# Editing a minibinder against a bacterial PIN domain-containing protein

The target was a PIN domain-containing protein from bacteria.

Target sequence: MLDTSTLVSAALRPDSIPYQALHAALRYCEVCASQETLAELKKVMGRAKFRAYLSDELRREFVAMVEGHVRLYPVRDEECFADHPACRDPKDNQFLALAYAAEADAVVSSDEDLLVLDPWGEVRILGSAAFLEALQQR

Starting binder sequence: MERRMKVILVGPDGGDNILSSFIWFFLFAVPAIRRRAEKSADKERVRELARKFRRSFEAFLRAAQ

Predicted structure:
Amino acid sequence: MLDTSTLVSAALRPDSIPYQALHAALRYCEVCASQETLAELKKVMGRAKFRAYLSDELRREFVAMVEGHVRLYPVRDEECFADHPACRDPKDNQFLALAYAAEADAVVSSDEDLLVLDPWGEVRILGSAAFLEALQQR
Amino acid sequence: MERRMKVILVGPDGGDNILSSFIWFFLFAVPAIRRRAEKSADKERVRELARKFRRSFEAFLRAAQ
């Protein structure tokens, strides 16, 4: 049984399926974000624990890079859950609300609480390998 | 024929928002920096920054366990 640190380290390897999926998404797809998900990333980057590992220069470069590689969509409320199932983990509903607002084609995740909802209306919820296969077939 | 897919990336972690955001951050940052390095005259310097990001993230993950 692998612990969480080992699994994350494997995912960061350039030849891993999750890394390849992220690289393909950045190269061939429109990666969607909301103000909520960007604000959370900026807030996390400002925490003392995270600042201990990243200089101010690296944090600024990351913010600029994220803003240059994502499309921002407004998400007003979660009315999409009147017609579509919500995730068991309330924290993950922000991704579904974003998918609805952006009219996204796919949510790429390894989270079983999200994956069991596939298909979510017209939105596919795919693991990294399935996402890569879907890109190859387009 | 080249309509780009709209995708949302959720980190590989088992459901913690903060840790998933860190994983997404580093998984996003490294390939994005490498793509920029392929276009830059300072390719090795930008690749070195990417290696620094990766090393720092791995140290953070070990400390967070």

Every structure and binding effect described here was predicted by computation rather than measured.

## 1. Alanine in place of Pro31

With alanine in place of Pro31, the predicted binding verdict was favorable. Both residues lay against the target's Tyr19, Leu22 and His23 from the binder's first helix. Proline lacks the backbone NH that helices use for hydrogen bonding, so alanine may have let this one sit more comfortably. The binder's Leu19, Phe22 and Trp24 also gained contacts. The edit entered the parent sequence, the best design so far.

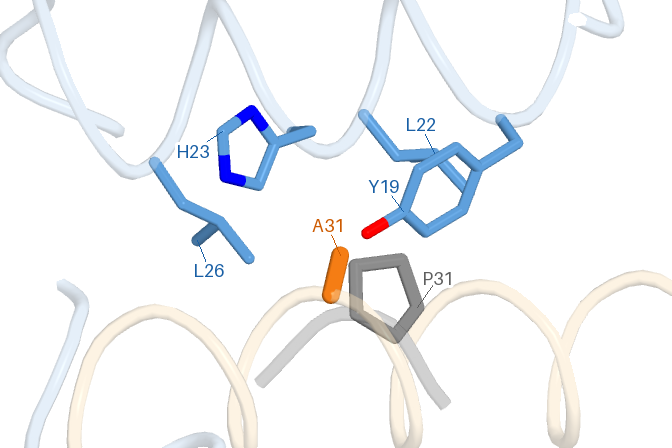
Alanine in place of Pro31 near the target's Tyr19, Leu22, His23 and Leu26, with the old side chain gray, the new one orange and target residues blue. Throughout, dashed lines are the polar contacts of just the one model drawn; a bond that most other predictions lack is treated as absent in the text.

## 2. Isoleucine in place of Phe22, histidine in place of Ile33, glutamate in place of Lys52

The variant with these three edits underperformed the parent sequence in predicted binding. Phe22 had reached the target's Phe50, Tyr53 and Leu54, whereas isoleucine reached only Phe50. His33 kept the contact with the target's Met65. Glu52 gave up lysine's salt bridge to the target's Glu57 and only grazed Leu58. This variant alone could not apportion the blame, and all three edits were dropped.

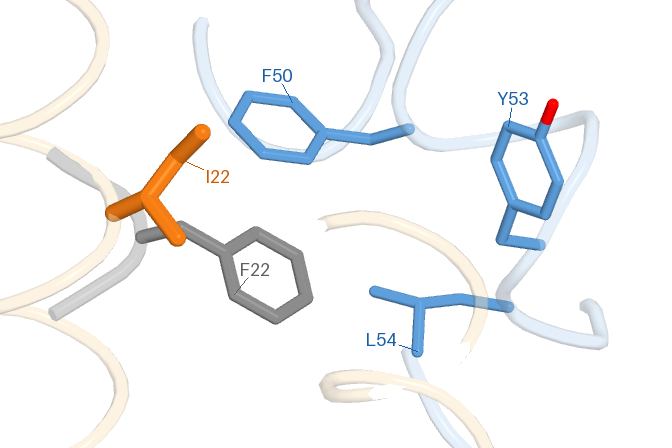
Isoleucine in place of Phe22, with the target's Phe50, Tyr53 and Leu54.

## 3. Aspartate in place of Arg35

The variant with aspartate in place of Arg35 was expected to bind on par with the parent sequence. In the first helix, Arg35 had rested against the target's Arg27, positive beside positive. Aspartate formed a salt bridge there and a hydrogen bond to the target's His69. The better charge match brought no clear gain, perhaps because water competes for such polar groups, and Arg35 stayed.

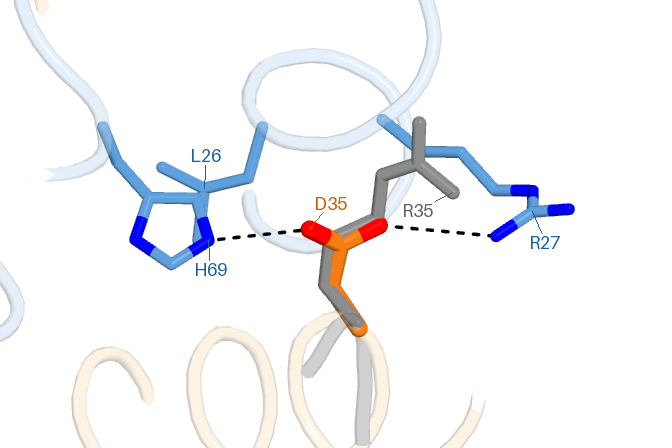
Aspartate in place of Arg35, with the target's Leu26, Arg27 and His69.

## 4. Leucine in place of Phe28

For leucine in place of Phe28, the computed verdict on binding was unfavorable. From the first helix, the ring had spanned the target's Leu22, Leu26, Phe62 and Val66, while leucine only brushed the first two. In this parent sequence, the smaller side chain apparently left a hydrophobic pocket underfilled. Phe28 was retained.

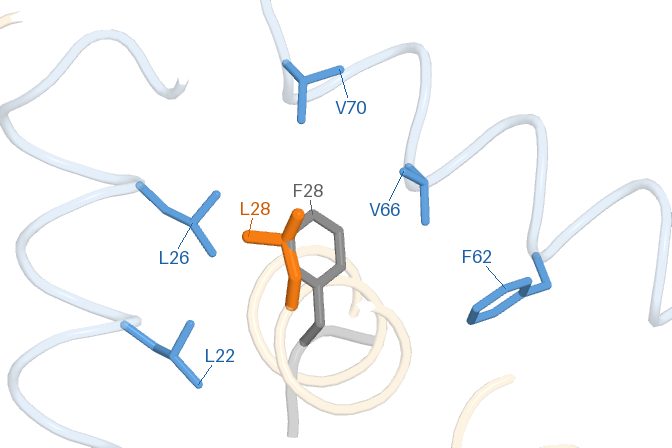
Leucine in place of Phe28, with the target's Leu22, Leu26, Phe62, Val66 and Val70.

## 5. Leucine in place of Arg45

With leucine in place of Arg45, modelled binding fell short of the parent sequence. Arginine, in the binder's second helix, had formed a salt bridge with the target's Glu61. Leucine made no consistent contact with the target, which suggested that this site needed arginine's reach and charge. The edit was discarded.

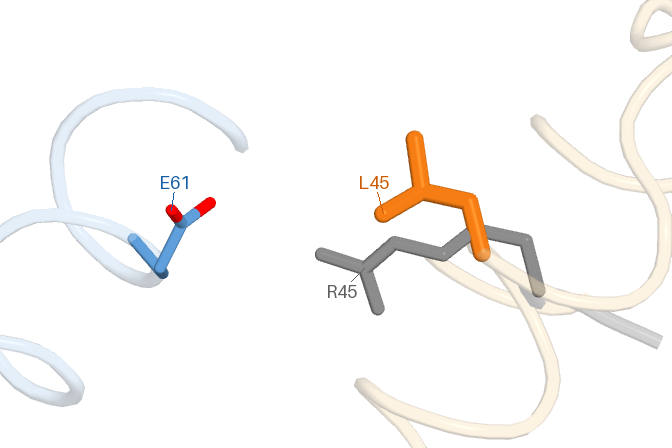
Leucine in place of Arg45, with the target's Glu61.

## 6. Glycine in place of Phe28

The variant with glycine in place of Phe28 was predicted to bind more weakly than the parent sequence. Glycine had only faint contact with the target's Phe62 and Met65, and the binder shifted position, losing interactions as far away as Glu2. Emptying the pocket probably removed an anchor, and glycine's flexibility may also have loosened the helix. Phe28 again stayed.

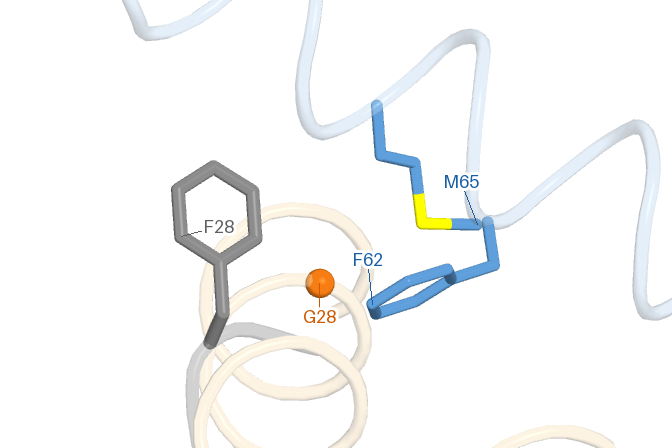
Glycine in place of Phe28, with the target's Phe62 and Met65 and the old binder laid onto the new pose.

## 7. Methionine in place of Ala63

Looking at methionine in place of Ala63, the predicted verdict was unfavorable. Near the end of the second helix, both residues touched the target's Tyr53, so the extra length found no new partner. Farther off, the binder's Glu2 lost its salt bridge to the target's Arg138, and the binder's Arg3 came close to that like charge. The local contacts did not explain the decline. Ala63 was kept.

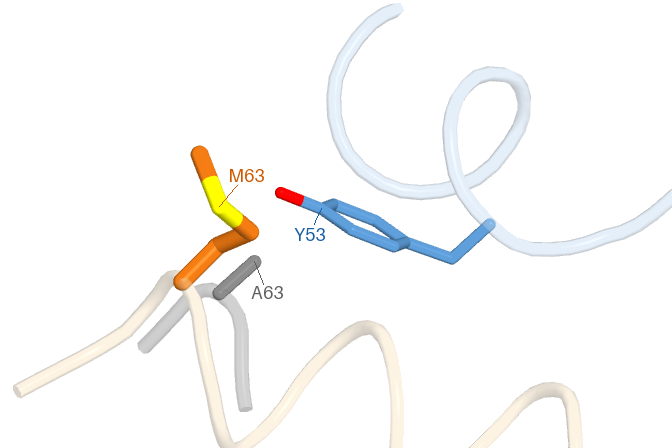
Methionine in place of Ala63, with the target's Tyr53.

## 8. Alanine in place of Arg34

With alanine in place of Arg34, computed binding paralleled that of the parent sequence. From the first helix, arginine had hydrogen-bonded to the target's Tyr19 and leaned on His23, and alanine hardly reached either. Those interactions seemed to contribute little, but removing them gained nothing, so Arg34 remained.

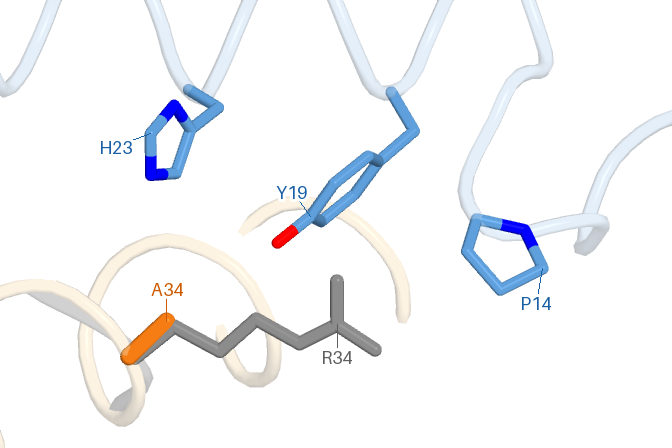
Alanine in place of Arg34, with the target's Pro14, Tyr19 and His23.

## 9. Aspartate in place of Val7, tyrosine in place of Phe53, leucine in place of Ala59

This triple variant was expected to bind far more weakly than the parent sequence, and it could not be placed reliably on the target. Val7, in the binder's strand, had made backbone hydrogen bonds with the target's Glu30 and Cys32 while its side chain nestled among Cys29, Val31 and Phe131. In the second helix, Phe53 had met the target's Leu54, Leu58, Phe62 and Met65, and Ala59 had just skimmed Tyr53. Both the charge at position 7 and the hydroxyl at 53 could have clashed with nonpolar surroundings. None of the edits was kept.

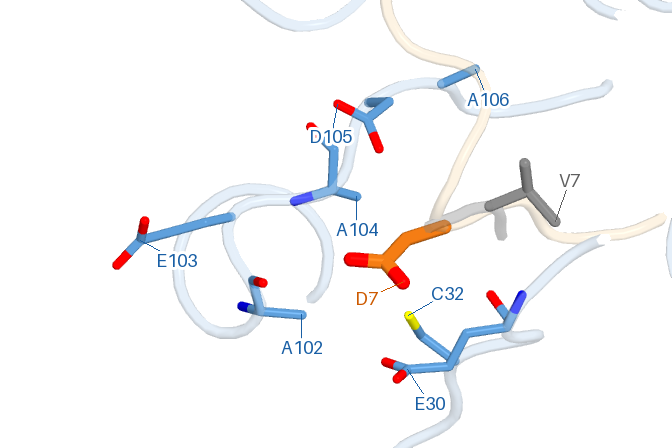
Aspartate in place of Val7, with the variant laid onto the earlier design's pose and the target's Glu30, Cys32 and Ala102 through Ala106 drawn.

## 10. Phenylalanine in place of Ile8

For phenylalanine in place of Ile8, the predicted binding verdict was strongly unfavorable, with no trustworthy placement of the binder. Ile8 had fitted among the target's Phe95, Leu98, Ala99, Ala104 and Val107, and its backbone had paired with Ala106 and Val108. Since phenylalanine is also hydrophobic, the likely problem was shape: a rigid ring may not have fitted without disturbing the strand pairing. Ile8 stayed.

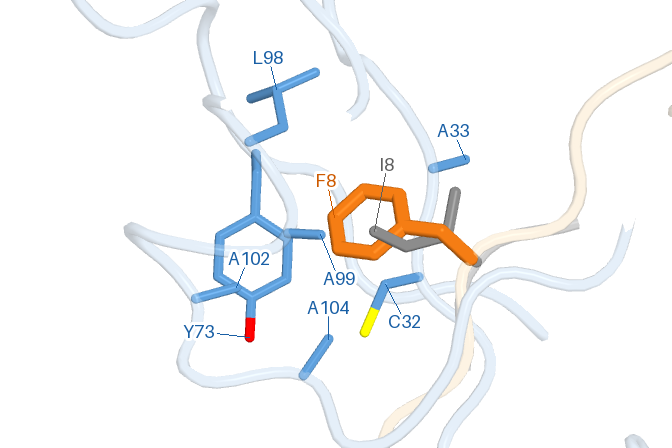
Phenylalanine in place of Ile8, with the target's Cys32, Ala33, Tyr73, Leu98, Ala99, Ala102 and Ala104.

## 11. Isoleucine in place of Phe22

With isoleucine in place of Phe22 as the only edit, modelled binding trailed the parent sequence. As in variant 2, this first-helix position held on to the target's Phe50 but lost Tyr53 and Leu54, and the binder's Leu19, Ser21 and Ala31 each lost a contact. The edit was therefore enough to hurt by itself, probably because a broad ring covered this aromatic patch better. It was rejected.

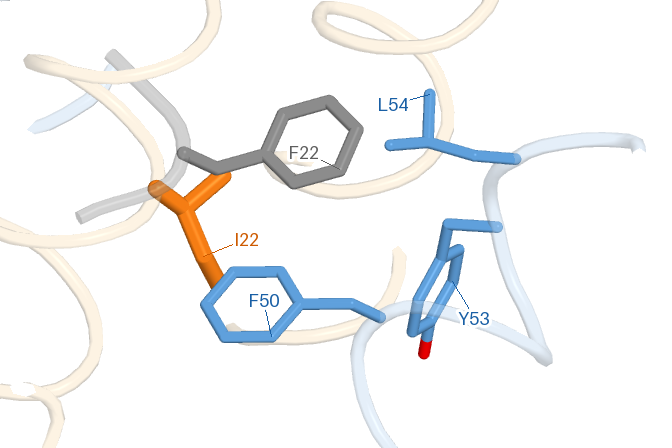
Isoleucine in place of Phe22 as a single edit, with the target's Phe50, Tyr53 and Leu54.

## 12. Aspartate in place of Val7, isoleucine in place of Arg34, valine in place of Ala59

The variant carrying these edits was predicted to bind much more weakly than the parent sequence, and its position on the target was uncertain. Arg34 had already proved dispensable, and Ala59 had scarcely met the target. Suspicion thus fell on Asp7, shared with variant 9, which would have put a charge in valine's hydrophobic slot. It was never tested alone, however, and both variants also enlarged residue 59. The parent sequence was unchanged.

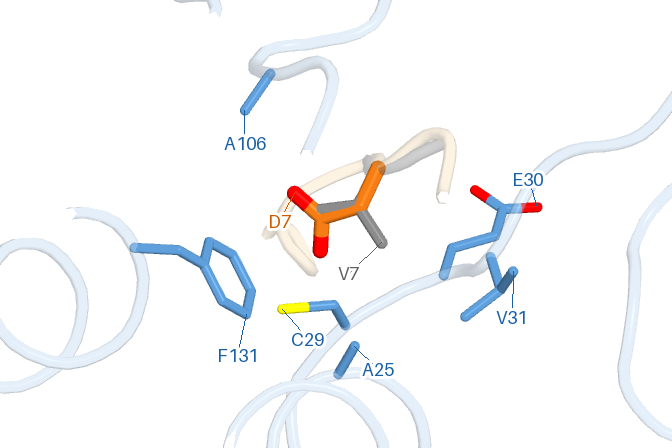
Aspartate in place of Val7, with the target's Ala25, Cys29, Glu30, Val31, Ala106 and Phe131.

## 13. Lysine in place of Ile18

Looking at lysine in place of Ile18, the computed verdict was unfavorable. In the first helix, isoleucine had lain against the target's Lys49 and Phe50. Lysine lost Phe50 and only grazed Lys49, while the binder's Ser21 and Phe22 each lost a contact. Reduced hydrophobic cover and repulsion between the lysines were both plausible causes. Ile18 was retained.

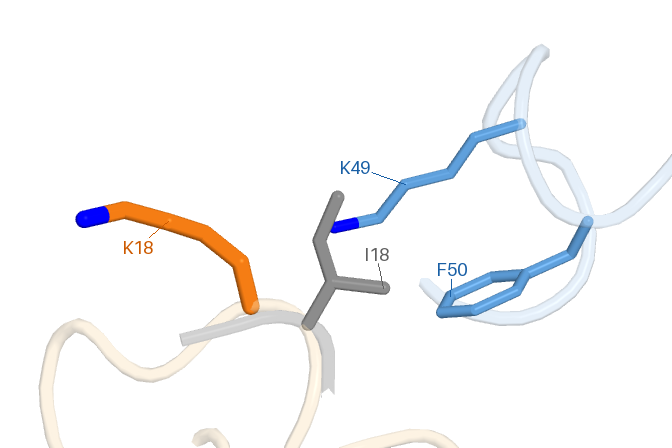
Lysine in place of Ile18, with the target's Lys49 and Phe50.

## 14. Glutamate in place of Gly14

With glutamate in place of Gly14, predicted binding surpassed that of the parent sequence. In the loop after the binder's strand, glycine had made a backbone hydrogen bond to the target's Arg47. Glutamate instead lay along the target's Lys43, and an acid plausibly suited this basic patch. The gain came even though the binder's Glu2 and Arg3 lost their links to the target's Arg138. Glu14 was carried forward.

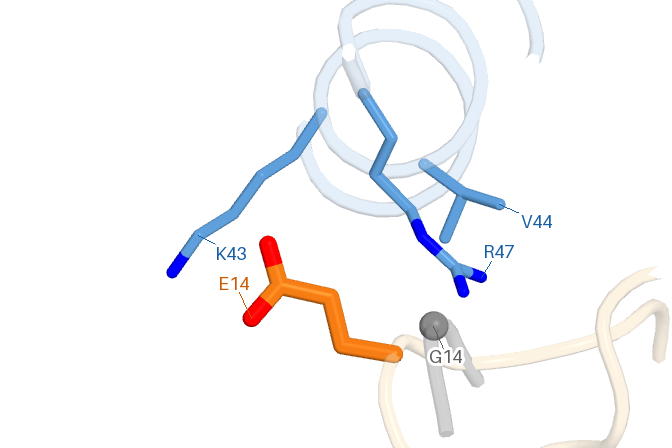
Glutamate in place of Gly14, with the target's Lys43, Val44 and Arg47.

## 15. Isoleucine in place of Lys52

The variant with isoleucine in place of Lys52 was expected to show weaker binding than the parent sequence. Isoleucine preserved the contact with the target's Leu58 but could not replace the salt bridge to Glu57. Along the same helix, the binder's Phe53 and Ser56 also lost interactions, and new contacts with the target's Val44 and Arg47 did not compensate. As variant 2 had hinted, a positive charge seemed useful here, and Lys52 stayed.

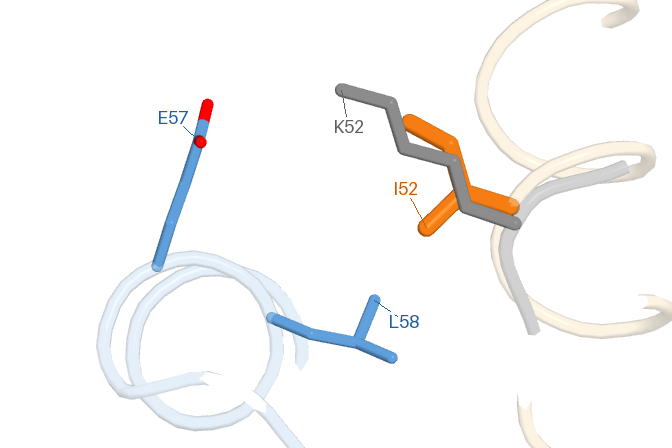
Isoleucine in place of Lys52, with the target's Glu57 and Leu58.

## 16. Leucine in place of Ala32

For leucine in place of Ala32, the modelled binding verdict was favorable. Alanine, one helical turn from the binder's Phe28, had touched only the target's Met65. Leucine added Leu26, Phe62, Val66 and His69, apparently filling spare room in a largely hydrophobic pocket. The binder's Arg36 also gained a salt bridge to the target's Glu61. Leu32 joined the parent sequence.

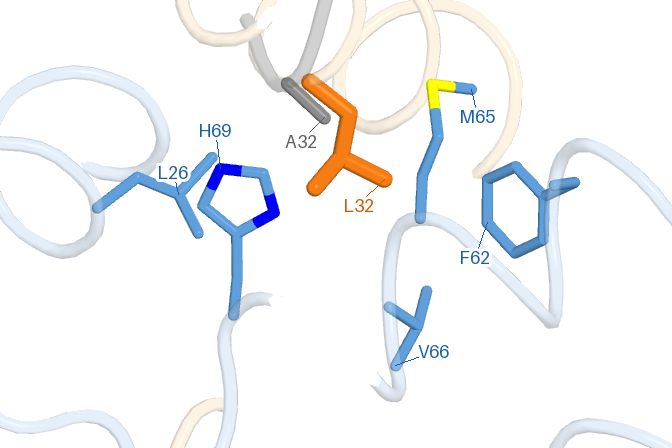
Leucine in place of Ala32, with the target's Leu26, Phe62, Met65, Val66 and His69.

## 17. Leucine in place of Phe28

This time, with leucine in place of Phe28, computed binding roughly matched the parent sequence. Leucine sat against the target's Leu22 and Phe62 while giving up Leu26 and Val66. The binder's Leu32 now covered those last two, which may explain why the edit cost less than in variant 4. With nothing gained, Phe28 was kept.

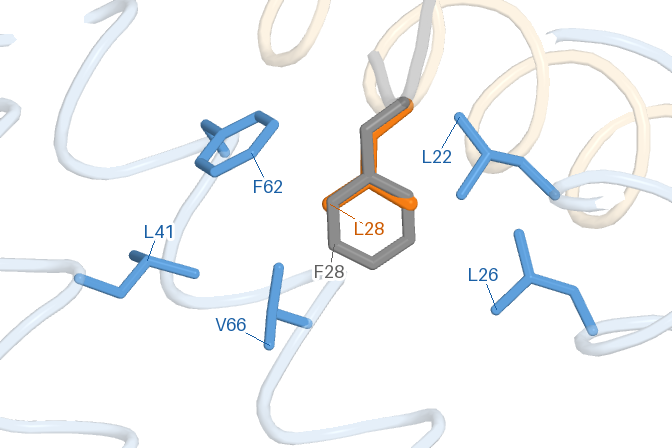
Leucine in place of Phe28, with the target's Leu22, Leu26, Leu41, Phe62 and Val66.

## 18. Methionine in place of Val30, leucine in place of Ile33, isoleucine in place of Val46

This variant was predicted to bind more strongly than the parent sequence. Met30 had less contact with the target's Tyr19 than valine had, Leu33 still met the target's Met65, and residue 46 made no lasting target contact in either form. Elsewhere, the binder's Glu38 gained a hydrogen bond to the target's His23, and its Arg45 a salt bridge to Glu57. The edited residues' own contacts did not explain the gain, though methionine and leucine suit helices better than the beta-branched residues they replaced. No edit could be credited separately, and all three were kept.

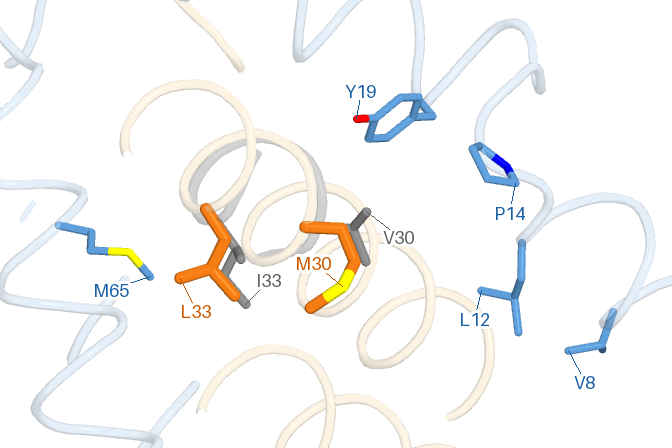
Methionine in place of Val30 and leucine in place of Ile33, with the target's Val8, Leu12, Pro14, Tyr19 and Met65.

## The final design and what the target favored

Variant 18 was the best overall, carrying Glu14, Met30, Ala31, Leu32, Leu33 and Ile46. Its interface was modelled with confidence, and its predicted binding was far better than the starting design's.

Final binder sequence: MERRMKVILVGPDEGDNILSSFIWFFLFAMALLRRRAEKSADKERIRELARKFRRSFEAFLRAAQ

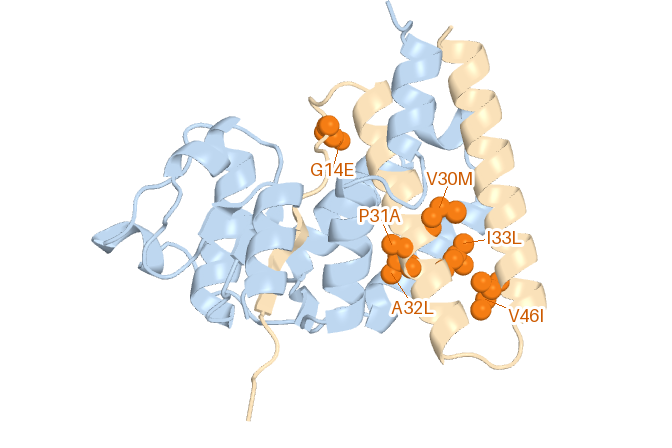
The whole final complex, with the target pale blue, the binder pale orange and side chains that differ from the start as orange spheres.

The predictions favored a binder strand paired with the target's Glu30 to Cys32 on one side and Ala106 to Val108 on the other, with compact hydrophobic residues at Val7 and Ile8. The largest predicted losses came from a ring at position 8 and from the two variants containing aspartate at 7.

In the binder's first helix, the predictions favored hydrophobic Ile18 and aromatic Phe22 against the target's Phe50 region, and alanine over proline at 31. The pocket around the target's Leu26, Phe62 and Val66 was best filled, here by Phe28 and Leu32. Shrinking residue 28 was tolerated only as leucine in a design with Leu32.

Charge was favored at particular sites: the binder's Glu14, which formed a salt bridge with the target's Lys43 in the final model, and its Arg45 and Lys52 opposite the target's Glu57 and Glu61. Positions 34 and 35 appeared more forgiving. The predictions argued against trading those two basic residues for hydrophobic ones, putting lysine at 18, or enlarging Ala63 to methionine.